# Mutations in a minibinder against a PAAR motif-containing protein

The target was a PAAR motif-containing protein, or possibly one domain of it. Its binding site consisted mainly of exposed strands and the loops beside them. Every structure and effect described here came from computational prediction, not measurement.

Target sequence: MSKQAINETTHLFATIGARTERGGKVTRVSTNATVDDLGLAVVGDIVAYEDGTEATIVDGAGFAAMWGNRPVALVGSHLSNGDRIVTAAQDAFGITVRDGEEIPGLFDSAYSPTLADAVRTGDGRA

Starting sequence of the 80-residue binder: SYYDGVEIEVYRNEDGSPDSFVTVVIRKGDSELSMILSNEEAEMLADFLARNSRGYRPDMREEAARELLRRIRRILYGLQ

The two are predicted to dock like this:
């Protein structure tokens, strides 16, 4: 059996300027949010490469952080081409997950908020 | 601010435009997260904060998220 300890993992928010394992950079975002003037990225936003190709961010924070109906992108988020975000451009903001805590949709490209969440004023997603 | 290095400002756009905007600024040390939200988006942010703080420790960050949620709700629902 695994030993149980209280540990936390912080997944930093990805912004414009975040870098990927295969040399991409987050270049276009669709939010009106910034961290230190760098646009906050969400699932669906664009990573560009030096050769002119692009990929999209396909997973993120799930239920823990959303902009509308799209999860916020994180260090660790995967891209449509199999690449992954590995370096944040900021180190102050993210989500922190304790061992044993379940975050619906975390790093899950199939995640979709429920209809009930979509219609609630305090819990809705547009 | 009192939130252990986290300062939260929430205010409504004063120019009376047909689509009111809520501005939220969160400062942590030398860093700043800034968001400009419609009323609908501000309701969604309240939901983000509730979910983001769930199961989280330490107490100070949870308290800051709760305060921001309370401030956003006051602006959205006019409970001042």
């Amino acid at each position: 059996m695994s030993k149980q300890a209280i540990n936390e993992t912080t997944h930093l928010f990805a912004t414009i300027g975040a870098r990927t394992e295969r040399g991409g950079k987050v270049t276009r975002v669709s939010t009106n949010a910034t961290v230190d003037d760098l646009g906050l990225a969400v699932v669906g936003d664009i990573v560009a490469y030096e050769d002119g190709t692009e990929a999209t961010i396909v997973d993120g924070a799930g239920f823990a952080a959303m902009w509308g109906n799209r999860p916020v992108a994180l260090v660790g988020s995967h891209l449509s081409n199999g690449d992954r975000i590995v370096t944040a451009a900021q180190d102050a903001f993210g989500i922190t997950v304790r061992d044993g805590e379940e975050i619906p949709g975390l790093f899950d490209s199939a995640y979709s908020p429920t209809l009930a969440d979509a219609v609630r004023t305090g819990d809705g997603r547009a | 601010s009192y939130y252990d290095g986290v300062e939260i400002e929430v205010y409504r756009n004063e120019d009376g435009s047909p689509d009111s905007f809520v501005t939220v600024v969160i400062r942590k040390g030398d860093s700043e997260l800034s968001m400009i939200l419609s009323n609908e988006e501000a309701e969604m942010l309240a939901d983000f904060l509730a979910r983001n703080s769930r199961g989280y420790r330490p107490d100070m960050r949870e308290e800051a998220a709760r305060e921001l949620l309370r401030r956003i709700r006051r602006i959205l629902y006019g409970l001042q």

The binder's third strand paired with the target, Glu32, Ser34 and Ile36 making backbone hydrogen bonds to target Asp36, Thr34 and Asn32, respectively. Binder Ile26, Lys28 and Leu33 gathered around target Phe93, while Met35 and Leu37 covered target Trp67. The binder's first helix lay along the target loop from Phe63 to Gly68. Each variant was made by mutating the current lead, initially this starting design.

1. E32R+R51Q was predicted to be neutral and was not kept. Binder Arg32 held target Asp36 through the main chain just as glutamate had, which probably explains why the charge reversal was tolerated. In the helix, Gln51 gave up the arginine's contact with target Phe63.

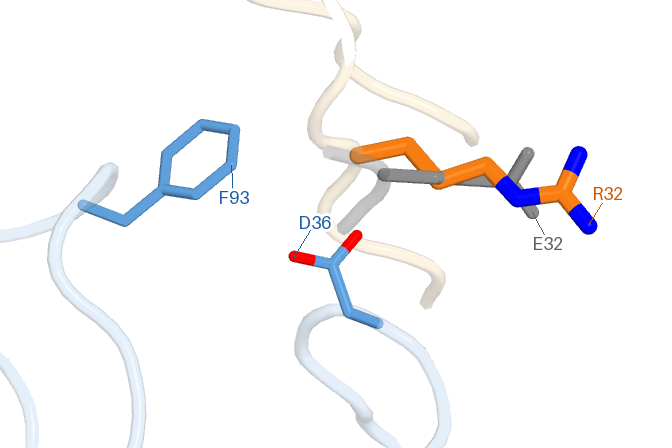
E32R beside target Asp36 and Phe93, with the old side chain gray, the new one orange and target residues blue. The close-ups each come from a single predicted structure, whose polar contacts are dashed; the description keeps to bonds found in a majority of the models.

2. E32N+E43N left predicted binding essentially unchanged. The binder adopted a different pose, yet Asn32 preserved the backbone bonds to target Asp36. Helix position 43 made no lasting contact with either side chain. The starting design remained the current lead.

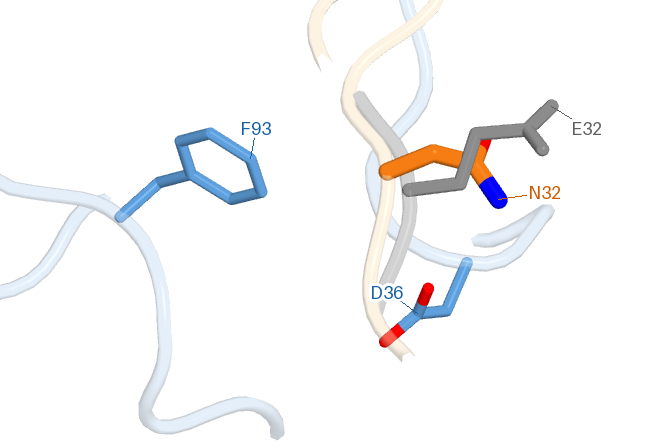
E32N with target Asp36 and Phe93.

3. D30M+S31H produced no appreciable predicted change and was set aside. Binder His31 retained the serine's hydrogen bond to target Asp36 and added packing against Asp36 and Ala92. In the preceding loop, Met30 lost only a marginal contact with that aspartate. Position 31 seemed able to accept a larger hydrogen-bond donor.

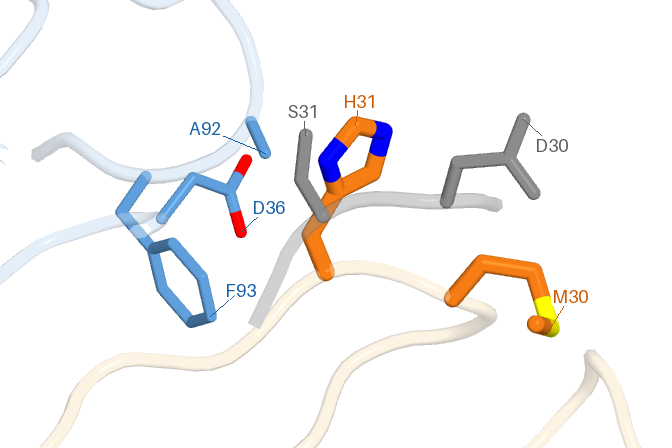
S31H and D30M near target Asp36, Ala92 and Phe93.

4. S31E+F48E+R51E+R57E was predicted to be deleterious, and the variant could not be placed reliably on the target. In the earlier pose, binder Glu31 would have faced the like charge of target Asp36, and Glu48 would have replaced a ring resting on target Ala65 and Met66. The binder arginines had also packed against target Phe63 and Arg98. Any of these changes could have contributed.

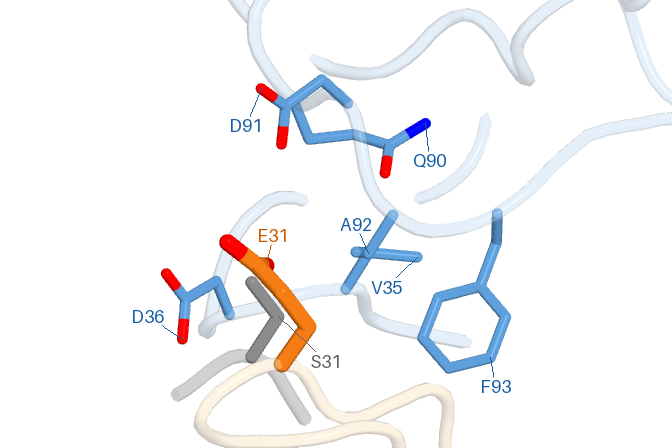
S31E among target residues including Asp36, Asp91 and Phe93.

5. R51N gave a large predicted gain and became the current lead. Binder Arg51 had lain against target Phe63, whereas the shorter asparagine only grazed target Arg120. The pose adjusted, bringing binder Phe48 onto Phe63. That aromatic pairing may have supplied the benefit, though simply removing arginine is an incomplete explanation, since glutamine here had been neutral alongside E32R.

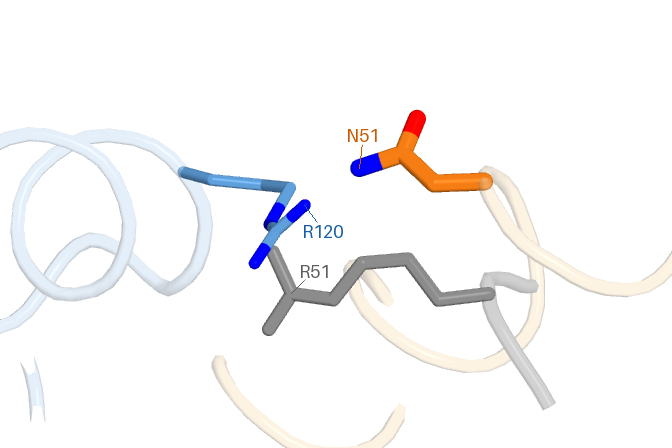
R51N near target Arg120, with the old binder laid onto the new pose.

6. With S34E+A42L, predicted binding was stronger, and both mutations were carried forward. Binder Glu34 made the same backbone bond to target Thr34 as serine had, and helix position 42 had no stable target contact before or after. The pose moved, but the contacts did not explain the gain or show which mutation mattered.

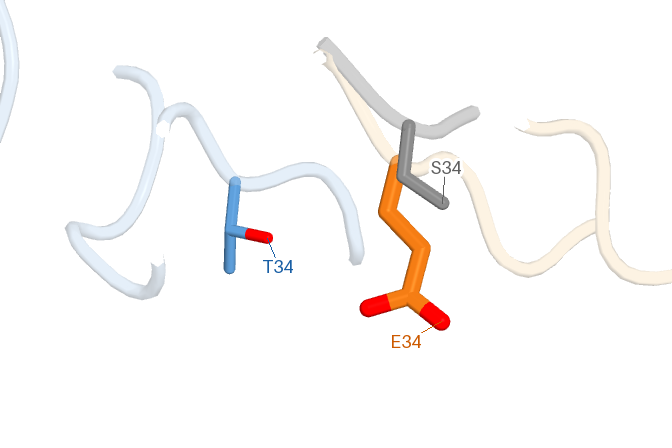
S34E opposite target Thr34.

7. L33W+D59H was predicted to be neutral, so the current lead stood. Binder Trp33 kept the leucine's contact with target Phe93 and also reached Phe13 and Val35. In the binder loop, His59 packed against target Phe13 and bonded to the Ala64 backbone, where aspartate had only brushed Phe13 and Gly94. More contact did not by itself bring a predicted advantage.

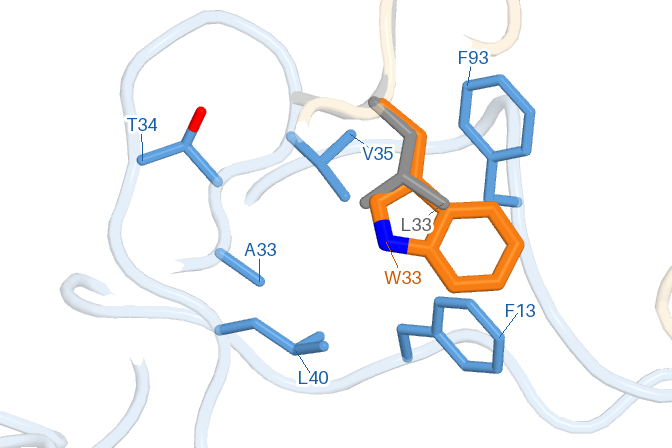
L33W among target residues including Phe13, Val35 and Phe93.

8. K28G+M44S+N52W+R54D brought a predicted loss. On the binder's second strand, Gly28 lost the lysine's hydrogen bond to the target Ala92 backbone and most of its packing against Phe93. Binder Ser44 and Trp52 lost touch with target Gly68 and Phe63, respectively, while position 54 remained unengaged. With several contacts removed together, no single mutation could be blamed.

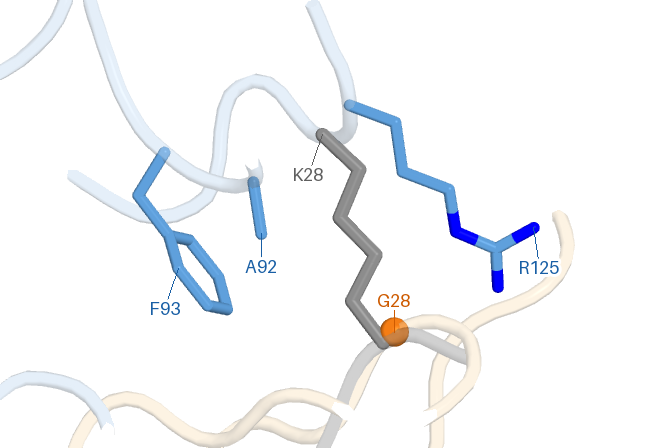
K28G with target Ala92, Phe93 and Arg125.

9. K28I+E34Y weakened predicted binding. Binder Tyr34 maintained the backbone pairing with target Thr34, but Ile28 engaged neither target Ala92 nor Phe93. In the shifted pose, binder Arg54 gained a bond to the target Thr96 backbone and a salt bridge to Glu101, while approaching the positive Arg98. Losing Lys28 was the likelier cause, since isoleucine has neither its reach nor its donor group.

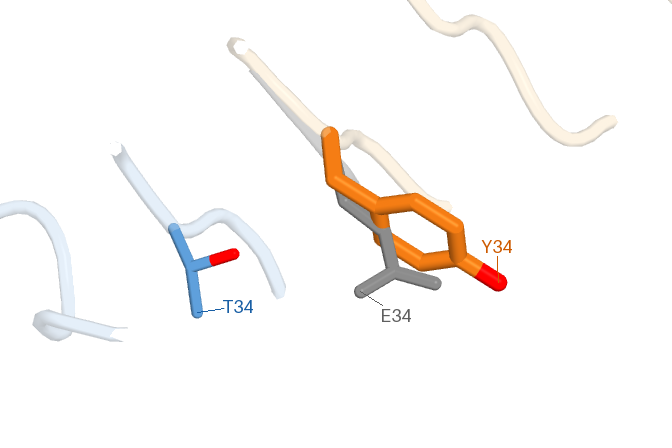
E34Y opposite target Thr34.

10. S53L+D59P made little predicted difference and was not retained. Binder loop position 53 had no persistent partner as serine or leucine. Pro59 exchanged the aspartate's faint contacts with target Phe13 and Gly94 for a faint one with Ala64, so little appeared to be at stake.

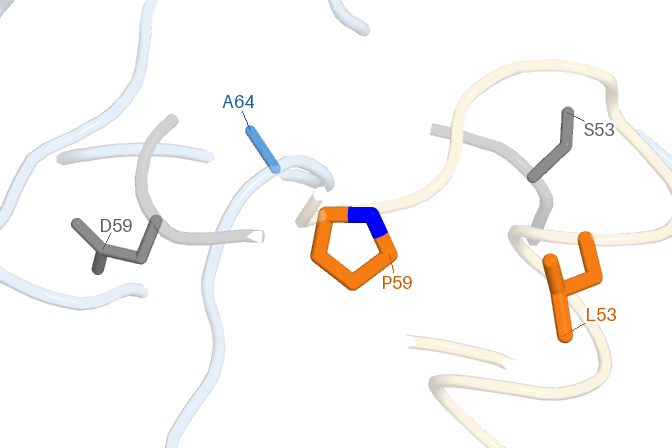
D59P and S53L with target Ala64, the old binder laid onto the new pose.

11. D30E was neutral in the prediction and left the current lead in place. The longer side chain carried the same charge and, despite some movement of the binder, still only skimmed target Asp36.

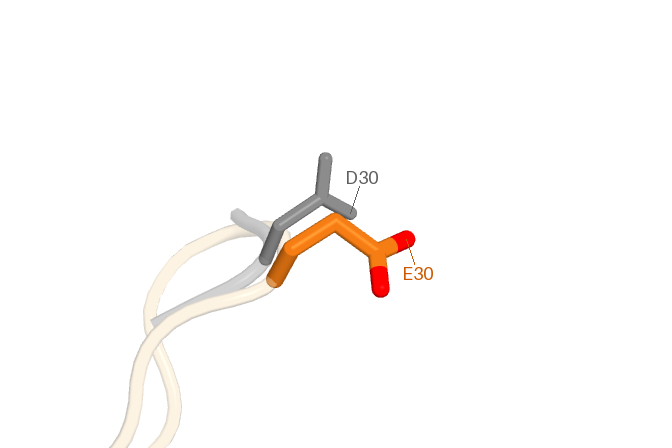
D30E, with no target residue near enough to be drawn.

12. F48Y+N51R was predicted to be beneficial and became the current lead. Binder Tyr48 kept the ring against target Phe63 and added hydrogen bonds to the backbone of Phe63 and Ala64. The restored Arg51 also packed against Phe63, although close to the like charge of target Arg120. Tyrosine's hydroxyl was the plausible source of the gain, given the earlier benefit of R51N, but F48Y was not tested alone.

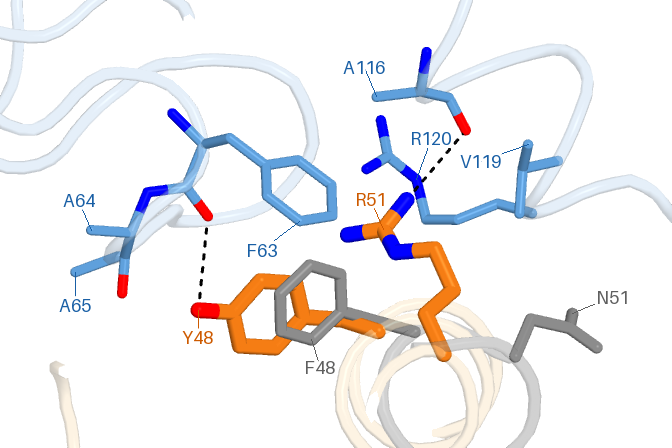
F48Y and N51R near target Phe63, Ala64 and Arg120.

13. S31K led to a predicted loss. Binder Lys31 lay against target Ala92 and gave up the serine's hydrogen bond to Asp36, forming no salt bridge in return. Since histidine had kept that bond and been tolerated, a well-placed donor seemed to matter more than complementary charge.

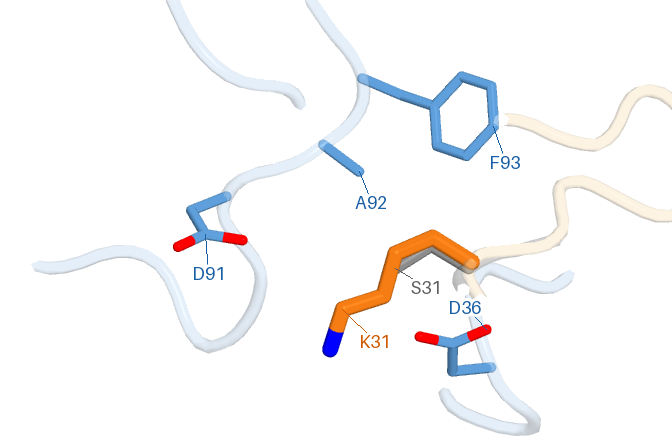
S31K beside target Asp36, Ala92 and Phe93.

14. For L33I, predicted binding was weaker. Binder Ile33 still touched target Phe93 and added Phe13 and Val35, the same partners as the neutral tryptophan, so the contacts alone did not account for the loss. Branching next to the backbone, which leucine and tryptophan both lack, may have fitted this hydrophobic patch poorly.

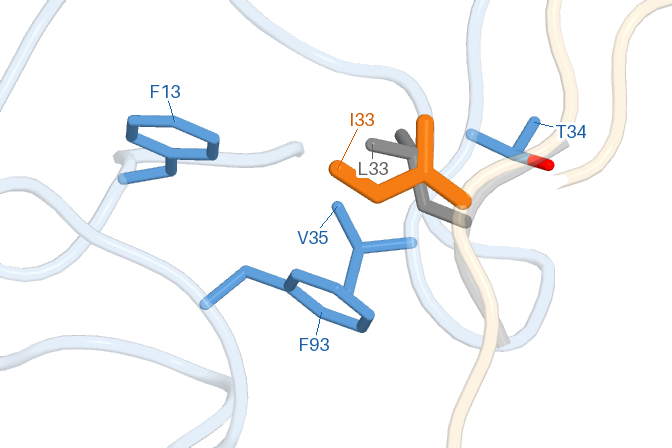
L33I with target Phe13, Val35 and Phe93.

15. Y56L+D59K was predicted to be deleterious. Binder Tyr56 had packed against target Arg98 and Glu101, and Asp59 had lightly touched target Ala64, Gly94 and Ile95. Neither replacement held a contact, and binder Ile26 came away from target Phe93 as the pose moved. Position 59 had tolerated other substitutions, which pointed toward the loss of the broad tyrosine ring.

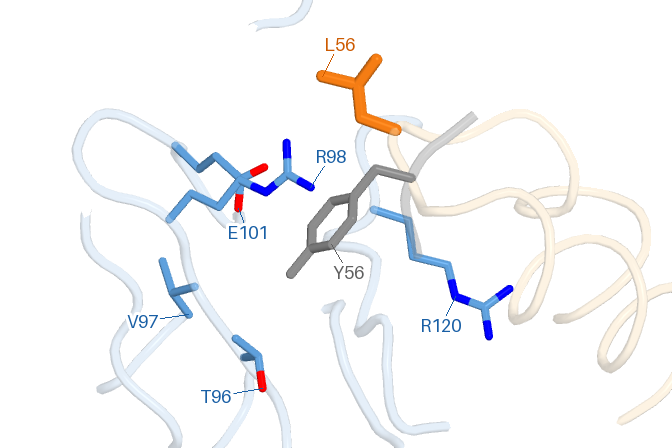
Y56L near target Thr96, Arg98 and Glu101.

16. E34W+P58M had no clear predicted effect and was not adopted. Binder Trp34 continued the main-chain pairing with target Thr34. Met58 lost the proline's packing against target Ala64 and Ile103 and its backbone bond to Thr96. Either those loop contacts were dispensable or the tryptophan offset their loss.

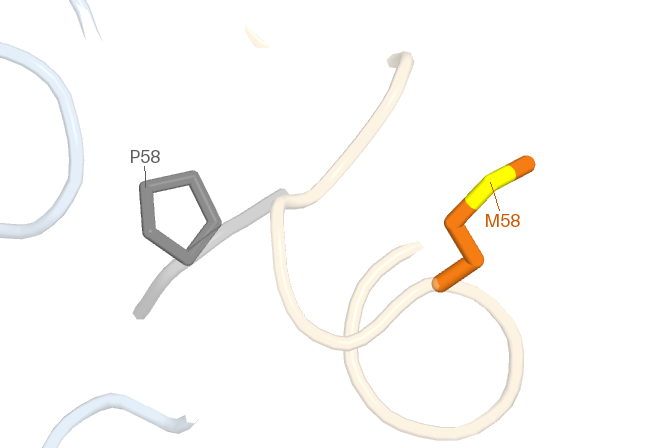
P58M, with the old binder laid onto the new pose and no target residue close enough to draw.

17. L33P+E34H+R51E+P58I caused a large predicted loss, and no dependable pose emerged. Proline lacks an amide hydrogen and constrains the backbone, so at binder position 33 it probably distorted the strand that paired with the target. The mutations also replaced side chains that had rested on target Phe93, Phe63, Ala64 and Ile103, and their effects could not be separated.

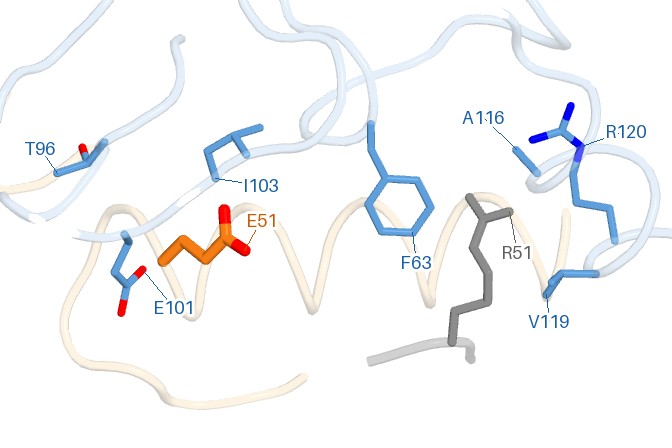
R51E near target Phe63, Glu101 and Arg120, with the variant laid onto the earlier design's pose.

18. E32G+P58A reduced predicted binding. Binder Gly32 retained the backbone bonds to target Asp36, while Ala58 lost the proline's contacts with target Ala64, Thr96 and Ile103. Those contacts had also vanished in the neutral Met58 variant, so suspicion fell on glycine, whose flexibility tends to destabilize strands.

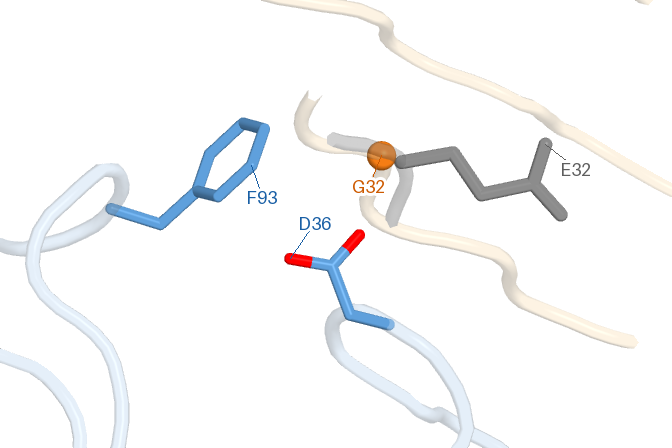
E32G beside target Asp36 and Phe93.

19. Y2S+V25I+S53P+P58A yielded a predicted gain, and all four mutations were kept. Binder positions 2, 25 and 53 made no sustained target contact before or after. Ala58 formed a backbone bond to target Gly94, while binder Tyr56 took over the pairing with target Thr96 and gained packing against Ala64. Binder Arg54 drew near the like charge of target Arg98. Pro53 may have stiffened the loop in this arrangement, which P58A had not produced alongside E32G, but no mutation was isolated.

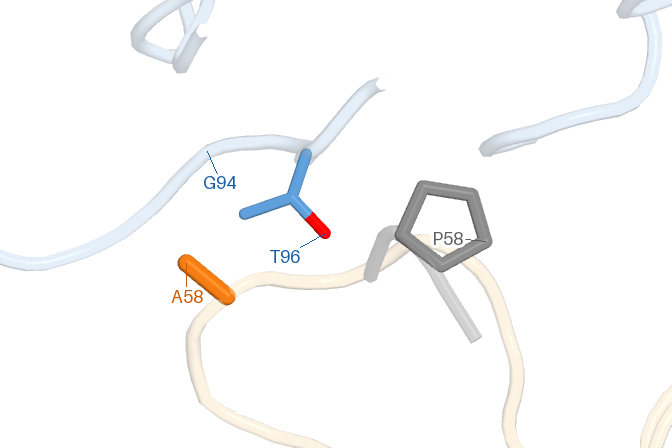
P58A with target Gly94 and Thr96, the old binder laid onto the new pose.

Variant 19 was the best design overall, with a confidently modelled interface and far stronger predicted binding than the start. It carried Y2S+V25I+S34E+A42L+F48Y+S53P+P58A, position 51 having returned to arginine.

Final sequence: SSYDGVEIEVYRNEDGSPDSFVTVIIRKGDSELEMILSNEELEMLADYLARNPRGYRADMREEAARELLRRIRRILYGLQ

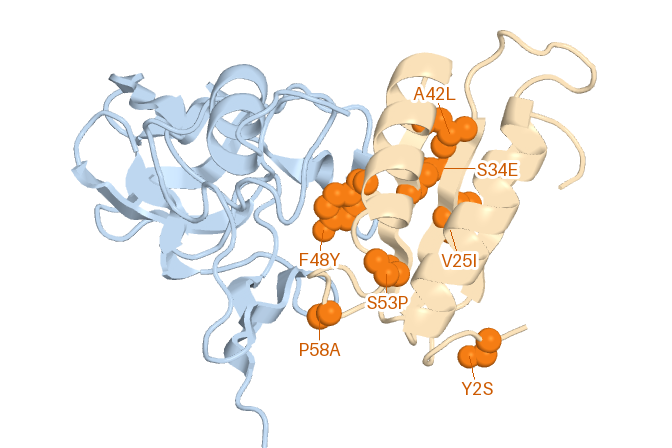
The final complex, with the target pale blue, the binder pale orange and side chains that differ from the start shown as orange spheres.

The predictions favored a binder with a regular strand paired along target Asn32 to Asp36. Binder positions 32 and 34 worked through their backbones and accepted varied side chains, but variants with glycine at 32 or proline at 33 fared poorly. Around target Phe93, the preferred binder residues were Ile26, a long donor in Lys28, and leucine or tryptophan over isoleucine at 33. Serine or histidine at 31 reached target Asp36, whereas lysine did not. Binder Met35 and Leu37 provided hydrophobic cover for target Trp67, though neither was varied.

Beyond the strand, the predictions favored an aromatic residue at binder position 48 against target Phe63, probably best as a tyrosine that could also bond to the Ala64 backbone. They also favored a binder loop paired with target Gly94 and Thr96, with Tyr56 packed among target Phe63, Ala64, Glu101 and Ile103. They argued against replacing several contact residues with acids at once, and gave no reason to add bulk merely to touch more of the target.